Designing a minibinder against pyridoxamine 5'-phosphate oxidase

A lysine projects from a helix of our target, pyridoxamine 5'-phosphate oxidase from Gammaproteobacteria, into a cluster of acidic residues on a 79-residue minibinder. All structures and binding effects here are computed estimates, untested by experiment.

Target sequence: MDTVQEAQLARLVFTNRWAALATVNDGKPLSSYVAYVADGEGALLVHISRLAKHTTHLLANPQGSLSISEVDTGDGDPQTLARVMLDGCVTLITRNTDAYQAARDQYVKVLPSALQRFSFADFLLFKFRIDEVKFVAGFGQSFTLSAETLWRVGAENRHSS

Starting binder: RKTLKLKEAEFLVEAEFMGDVVAIVYLDGYYFLVIQDEDGDADASVIPKEEAEALVEVLRERGKLVSGPQKGVEVEVNV

Modelled complex:
């Protein structure tokens, strides 16, 4: 990747807060949408209702994929849009712990509109740890990256985009 | 592993929540969270009694109480 592509990847992952989530139940895929927040320690935070199907899926099988894409404005070929797929696993952050409080504070700092949902009994907080990154910078330009590379790119581009 | 036959279950609460039909049910000593989409596909999971009680309250407070999932549906659940 060149420096322009690294900046593009950093913008795509770290300036957005909304992703498509893929989960699996009994061999069947489900697509849904979730908000996410980087925790500043090498993971993404996801705050979702126990009453949603994707939450049942992740509790039974923690494997998931988050996908983020540039917006299709209707101008040009959508196959040139930059997009990223983040494959990984979730772990539940247990309520009434220091880890939960720290993660909640970071989440609300990035997404203040979520504050009220932390008072709801059905909302659970997950840590999504990335195993593999697939980045498509444009048509014919794809990269398979480690989570370590993604975090480096994010750190180096925090104020350069 | 258990087959949940909804026509045999006691429905503690039934509500529409975020576009799905959701129910908390009791059958044969187990509490279940049942979520059914518009196509009739249902997912179920066994939940502890304490969680079932909390989710009943959430659904009564924040759900739209409606007739629940199709009762002719059977759902496979890992216990």

Each step alters the current lead, the best design so far. Changed residues always belong to the binder, and the partners they touch to the target.

Step 1. Ile35 rests against the target's Leu51, Ala52 and that lysine, Lys53. Asp43 engages Asn25, Lys53 and His57, while Ser45 and Glu51 hold Arg50. Evaluate I35L, D43G, S45T and E51P: better binder, worse, or equivalent?

Result: A far worse predicted binder, with no reliable placement. Lost polar contacts and a proline in the helix may both contribute.

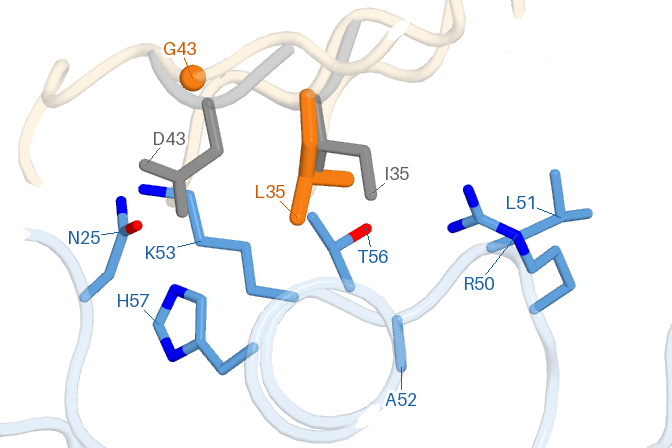
I35L and D43G overlaid on the earlier pose near Asn25, Lys53 and His57, with old side chains gray, new ones orange and target residues blue. Dashes in these pictures mark polar contacts in a single prediction; some don't hold up in repeat predictions, and the text doesn't count them.

Step 2. Phe17 touches Leu51, Asp20 grazes Lys53, Val58 meets Ala121 and Asp122, and Arg62 lies against Phe120 while pairing with Asp122. Which way do F17Y, D20F, V58P and R62Y shift affinity?

Result: Sharply downward, by prediction. No dependable complex emerges, perhaps because proline disrupts the helix and tyrosine cannot replace the salt bridge.

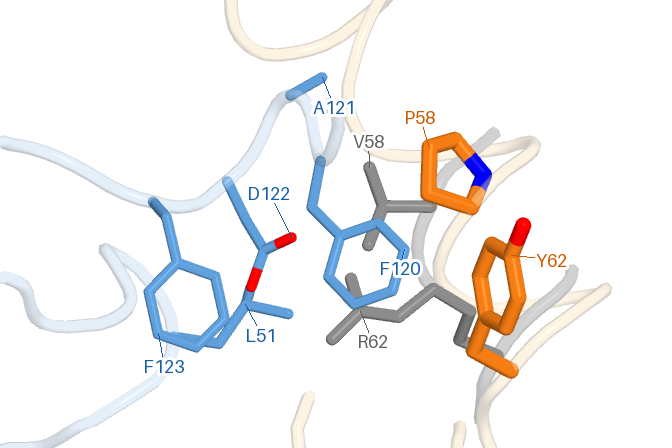
R62Y and V58P overlaid on the earlier pose, by target Phe120, Ala121 and Asp122.

Step 3. Phe17 and Leu59 flank the target's Leu51, while Val58 and Arg62 cover its Phe120 to Asp122 loop. Would F17K, V58E, L59F and R62V be worth keeping?

Result: No, predicted binding declines steeply, leaving the pose uncertain. The new charges probably suit this largely nonpolar patch poorly.

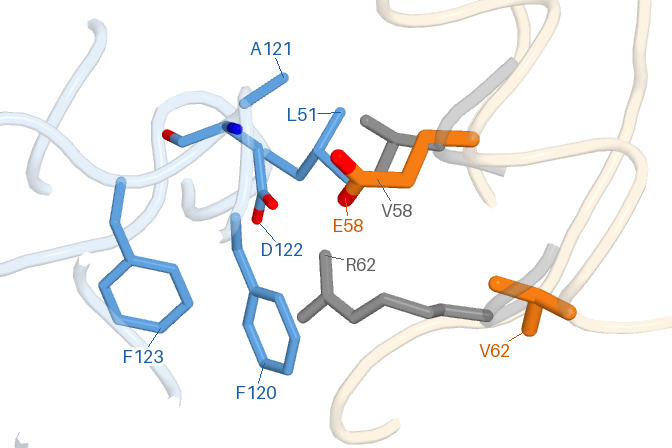
V58E and R62V overlaid on the earlier pose, by target Phe120 and Asp122.

Step 4. Consider I35E alone, replacing the isoleucine that spans Leu51, Ala52 and Lys53. Does it raise, lower, or preserve binding?

Result: It greatly lowers predicted binding. Glu35 touches Lys53 and hydrogen-bonds to Thr56 but leaves Leu51 and Ala52, and the binder's Asp41 and Asp43 lose their hold on Lys53. A nonpolar fit here apparently supports the neighboring polar contacts.

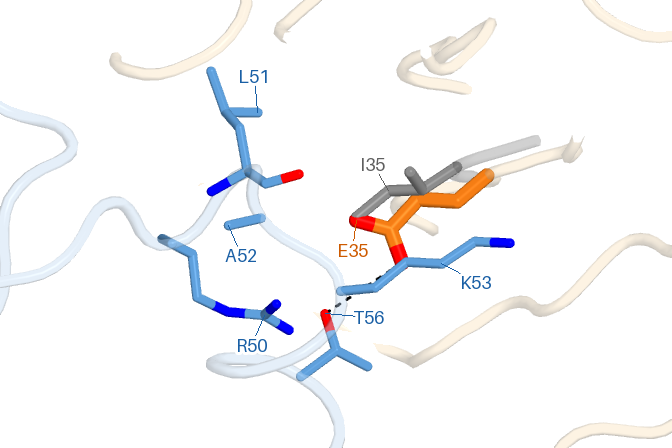
I35E beside target Leu51, Ala52, Lys53 and Thr56.

Step 5. Asp37 pairs with Lys53, which Ala42 skims. Leu55 touches Leu51 and Asp122, and Arg62 holds Phe120 and Asp122. Do D37M, A42W, L55K and R62I make a better, worse, or equivalent binder?

Result: Far worse in the model, with no settled pose. Removing salt bridges on both sides of the site is a plausible cause.

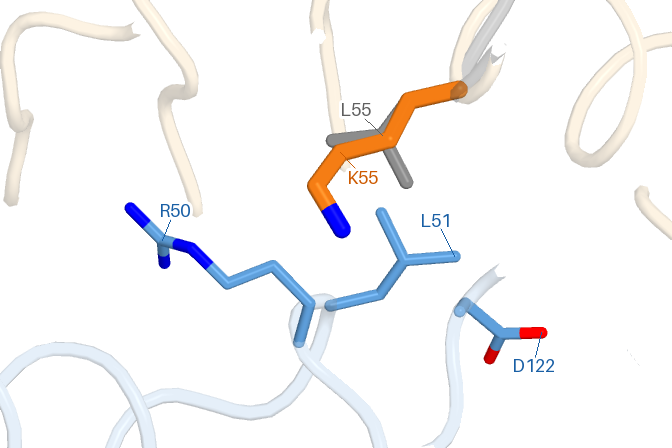
L55K overlaid on the earlier pose, by target Arg50, Leu51 and Asp122.

Step 6. Asp41 makes a backbone hydrogen bond with Lys53, and Asp43 engages Asn25, Lys53 and His57. Ala54 and Arg60 have no lasting partners. Where do D41E, D43E, A54L and R60K send affinity?

Result: Upward; predicted affinity rises, and this becomes the current lead. Glu41 keeps the backbone bond, Glu43 lies along Lys53 and His57 and hydrogen-bonds to the latter, Leu54 reaches Ala121, and Lys60 stays free. The added packing may outweigh lost contacts, including some with Arg50 and Leu51, though this step credits no single change.

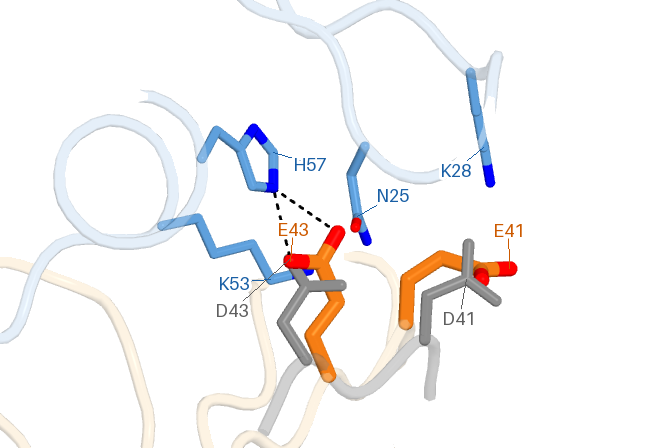
D43E and D41E among target Asn25, Lys28, Lys53 and His57.

Step 7. Asn78 sits in a loop without a steady target partner. Would N78G be worth adopting?

Result: Not especially; predicted binding hardly moves. Glycine finds no partner either, which likely explains why, and the current lead stands.

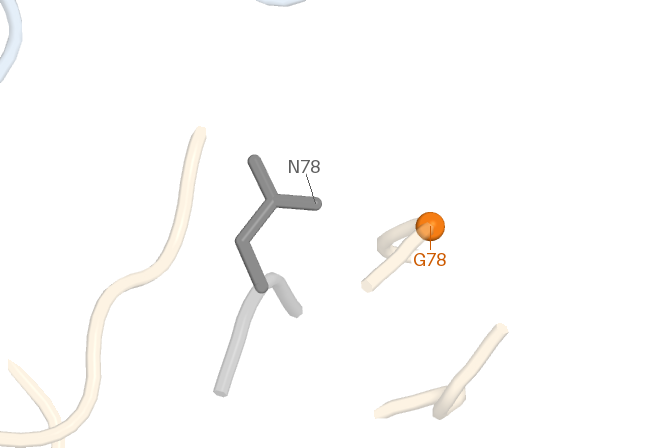
N78G, with the old binder overlaid on the new pose and no target residue nearby.

Step 8. Ile35 now touches Ala52 and Lys53. Does I35L raise, lower, or preserve binding?

Result: It lowers modeled binding severely. Leu35 keeps Lys53 but trades Ala52 for Leu51. These side chains are isomers, so shape seems to matter beyond hydrophobicity, and isoleucine's preference for strands may also count.

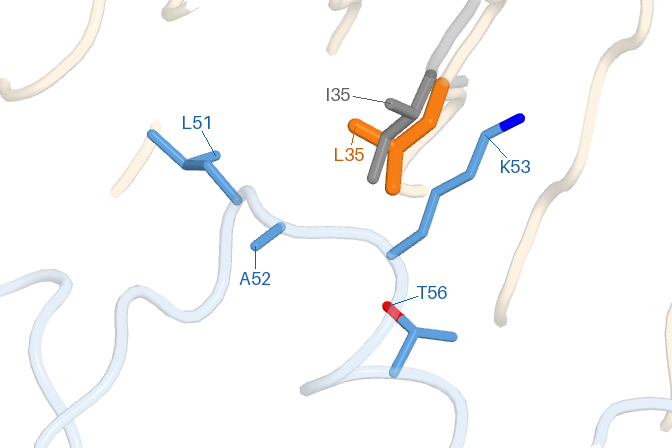
I35L against target Leu51, Ala52 and Lys53.

Step 9. Phe17 meets Leu51, Asp37 pairs with Lys53, Leu54 touches Ala121, and Leu33 brushes Arg50, Leu51 and Thr56. Evaluate F17N, L33Y, D37Q and L54I: better, worse, or equivalent?

Result: Far worse, by prediction. Asn17 and Tyr33 touch Leu51, the tyrosine bonding to its backbone, but Gln37 and Ile54 scarcely reach their partners. The binder's Glu41 and Glu43 also lose Lys53 contacts, suggesting that releasing this lysine is costly.

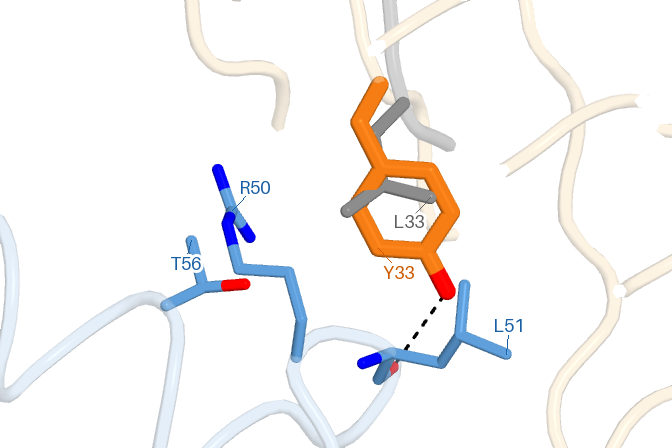
L33Y near target Arg50, Leu51 and Thr56.

Step 10. The ring of Phe17 leans on Leu51. In which direction does F17T shift affinity?

Result: Downward; predicted affinity drops. Thr17 still touches Leu51, but presumably buries it less fully than the large ring does.

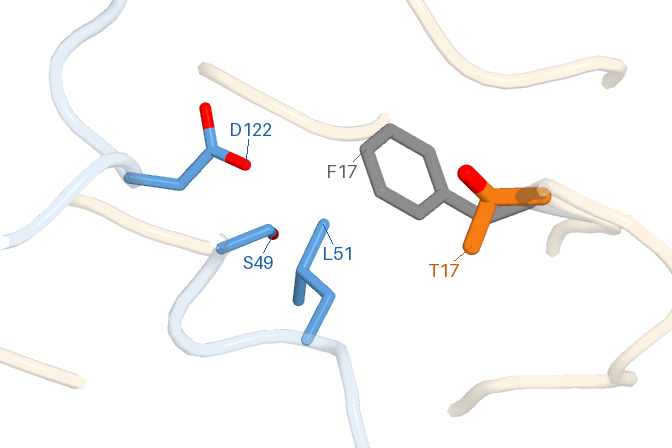
F17T near target Ser49, Leu51 and Asp122.

Step 11. Arg1 pairs with Asp26, Leu55 touches Arg50 and Leu51, Leu59 meets Leu51, and Arg62 holds Phe120 and Asp122. Would R1A, L55A, L59I and R62V be worth keeping?

Result: No, expected binding falls heavily, and the binder finds no clear seat. Shortening the helix's side chains probably strips away too much contact surface.

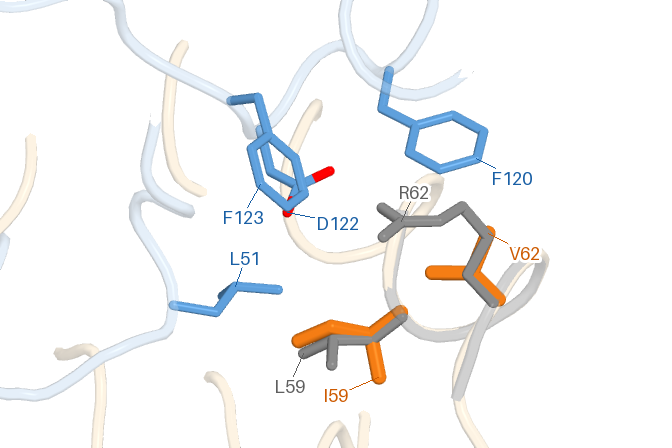
R62V and L59I overlaid on the earlier pose, by target Leu51, Phe120 and Asp122.

Step 12. Consider R1H, at the terminal arginine that forms a salt bridge with Asp26. Does it raise, lower, or preserve binding?

Result: It raises predicted binding and joins the current lead. His1 hydrogen-bonds to Asp26. The contacts alone do not explain why this beats a salt bridge.

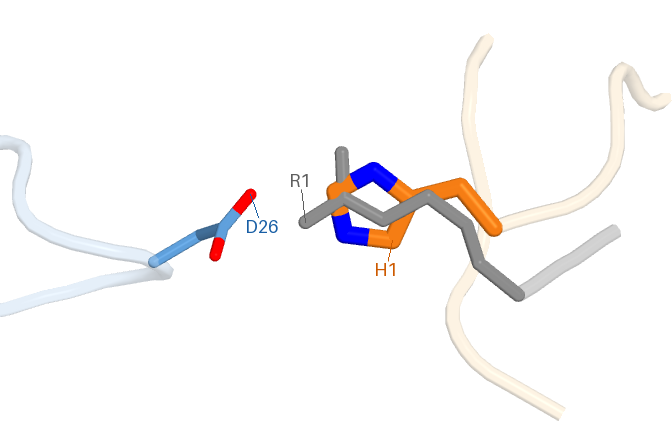
R1H beside target Asp26.

Step 13. Glu41 has its backbone bond with Lys53, Ile47 grazes Arg50, Leu54 touches Ala121, and Leu55 meets Arg50 and Leu51. With E41G, I47F, L54I and L55F, is the binder better, worse, or equivalent?

Result: Worse, as modeled. Both phenylalanines reach Arg50, and Phe55 also meets Leu51 and Asp122. However, Gly41 disengages, Ile54 nearly leaves Ala121, and the binder's Glu51 loses its salt bridge to Arg50. Extra bulk seemingly cannot repay those losses.

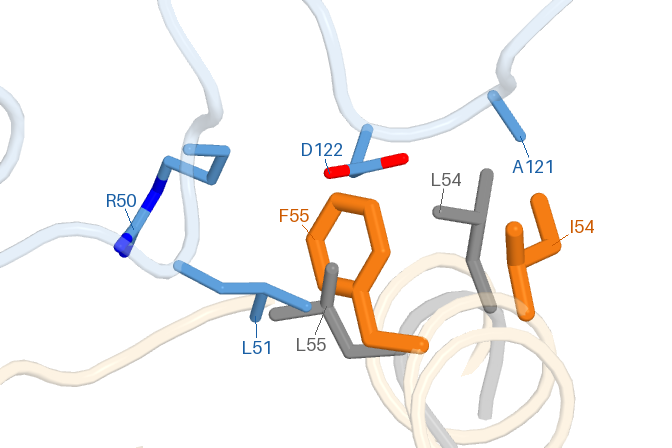
L55F and L54I near target Arg50, Leu51, Ala121 and Asp122.

Step 14. Phe17 contacts Leu51, Leu54 contacts Ala121, and both Leu33 and Ile47 skim Arg50. Which way do F17L, L33E, I47D and L54W move affinity?

Result: Far downward in the prediction. Glu33 and Asp47 form salt bridges with Arg50, Trp54 touches Arg50 and Ala121, and Leu17 retains Leu51. The cost may lie in shielding new charges from water, or in the binder's Ile35 slipping off Ala52.

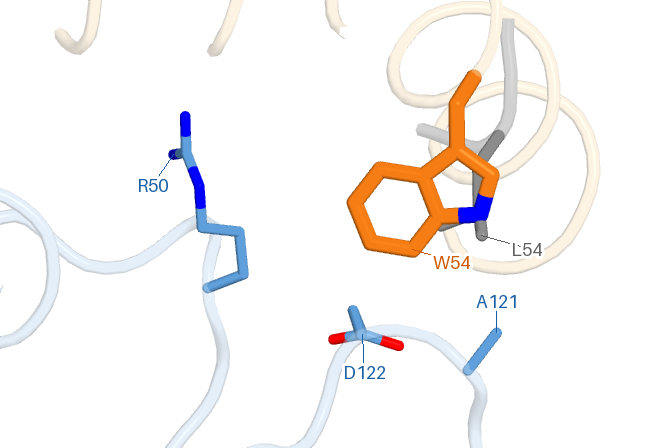
L54W by target Arg50, Ala121 and Asp122.

Step 15. Ile35 spans Leu51 through Lys53 in the current lead, Val58 touches Asp122, and both Leu33 and Ser45 brush Arg50 and Thr56. Would L33F, I35V, S45T and V58A merit adoption?

Result: No, computed binding declines greatly. Phe33 settles against Leu51, and Thr45 and Ala58 keep similar contacts, but Val35 reaches only Lys53 and the binder's Glu41 loses its backbone bond. Poor fit at position 35 is again a suspect.

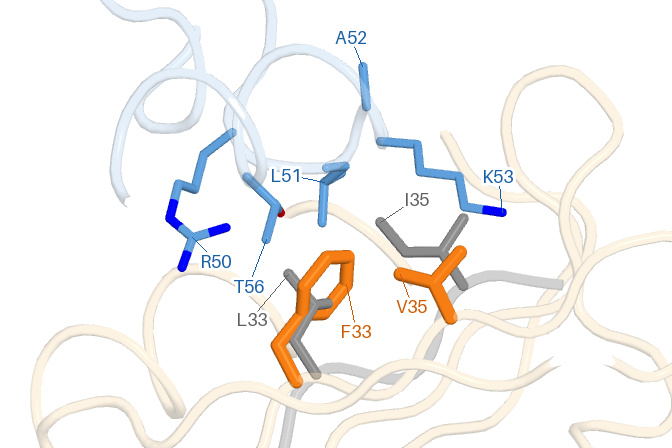
I35V and L33F near target Leu51, Ala52 and Lys53.

Step 16. Glu43 now engages Asn25, Lys53 and His57, while Phe17, Glu51 and Leu55 surround the target's Arg50 and Leu51. Do F17L, E43V, E51A and L55A raise, lower, or preserve binding?

Result: They lower predicted binding drastically, with no trustworthy pose. Giving up hydrogen bonds, a salt bridge and packing together is probably too much.

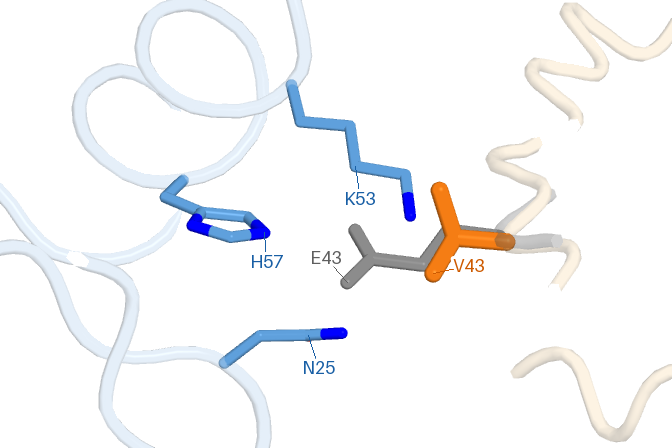
E43V overlaid on the earlier pose, by target Asn25, Lys53 and His57.

Step 17. Glu43 hydrogen-bonds to Asn25 and His57 and lies against Lys53 and His57. Evaluate the reversion E43D: better, worse, or equivalent?

Result: A worse predicted binder. Asp43 keeps the hydrogen bonds and gains a salt bridge with Lys53, and contacts appear elsewhere, yet packing against His57 disappears. Glutamate's extra reach seems to be worth more.

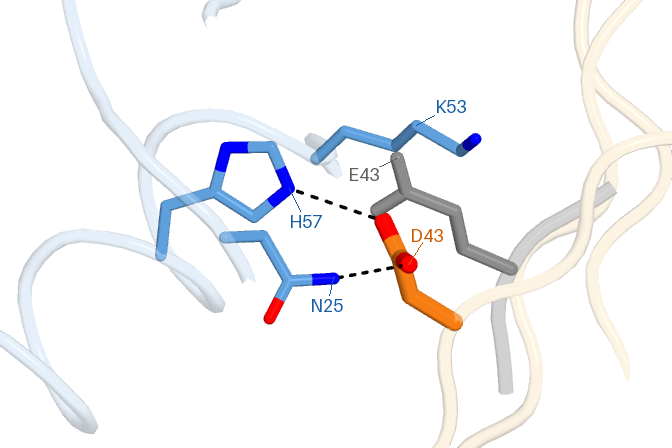
E43D among target Asn25, Lys53 and His57.

Step 18. Val22 grazes Leu51, Glu41 and Glu43 both contact Lys53, and Arg62 holds Phe120 and Asp122. Where do V22I, E41K, E43K and R62N take affinity?

Result: Steeply downward, by prediction, without a convincing complex. The new lysines likely repel the target's Lys53, and asparagine cannot form the salt bridge with Asp122.

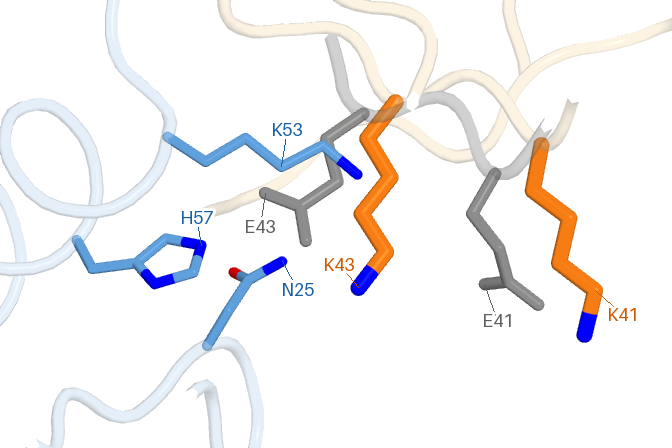
E43K and E41K overlaid on the earlier pose, by target Asn25, Lys53 and His57.

The best design comes from step 12 and carries R1H, D41E, D43E, A54L and R60K. It is predicted to bind far better than the start, with a confidently modeled interface.

Final binder: HKTLKLKEAEFLVEAEFMGDVVAIVYLDGYYFLVIQDEDGEAEASVIPKEEAELLVEVLKERGKLVSGPQKGVEVEVNV

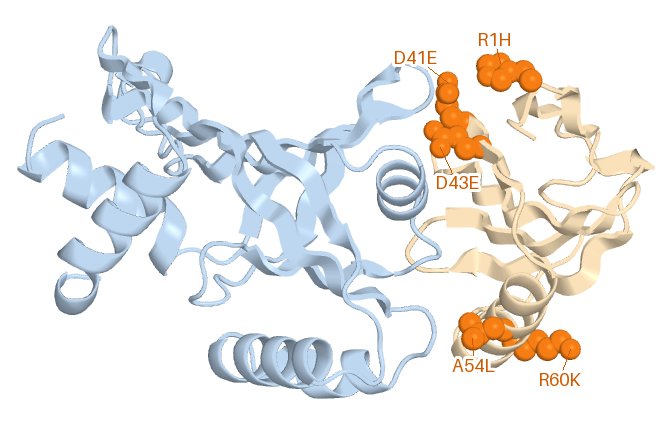
The final complex, with the target pale blue, the binder pale orange and side chains that differ from the start as orange spheres.

What does this target want? The predictions favor a closely fitted nonpolar center. Binder position 35 prefers isoleucine against the target's Leu51 to Lys53, and position 17 prefers phenylalanine to threonine over Leu51. The binder's Leu54, Leu55, Val58 and Leu59 extend that surface toward the target's Ala121 and Asp122, though none is tested alone.

Around the rim, the predictions favor glutamate at 43 for His57 and histidine at 1 for Asp26. The best design also keeps Asp37 and Glu41 at Lys53, Glu51 at Arg50, and Arg62 at Phe120 and Asp122, on evidence from grouped changes only. The models argue against reshaping or charging position 35 and, less directly, against helix prolines, positive charges facing Lys53, and trading established contacts for new ones around Arg50.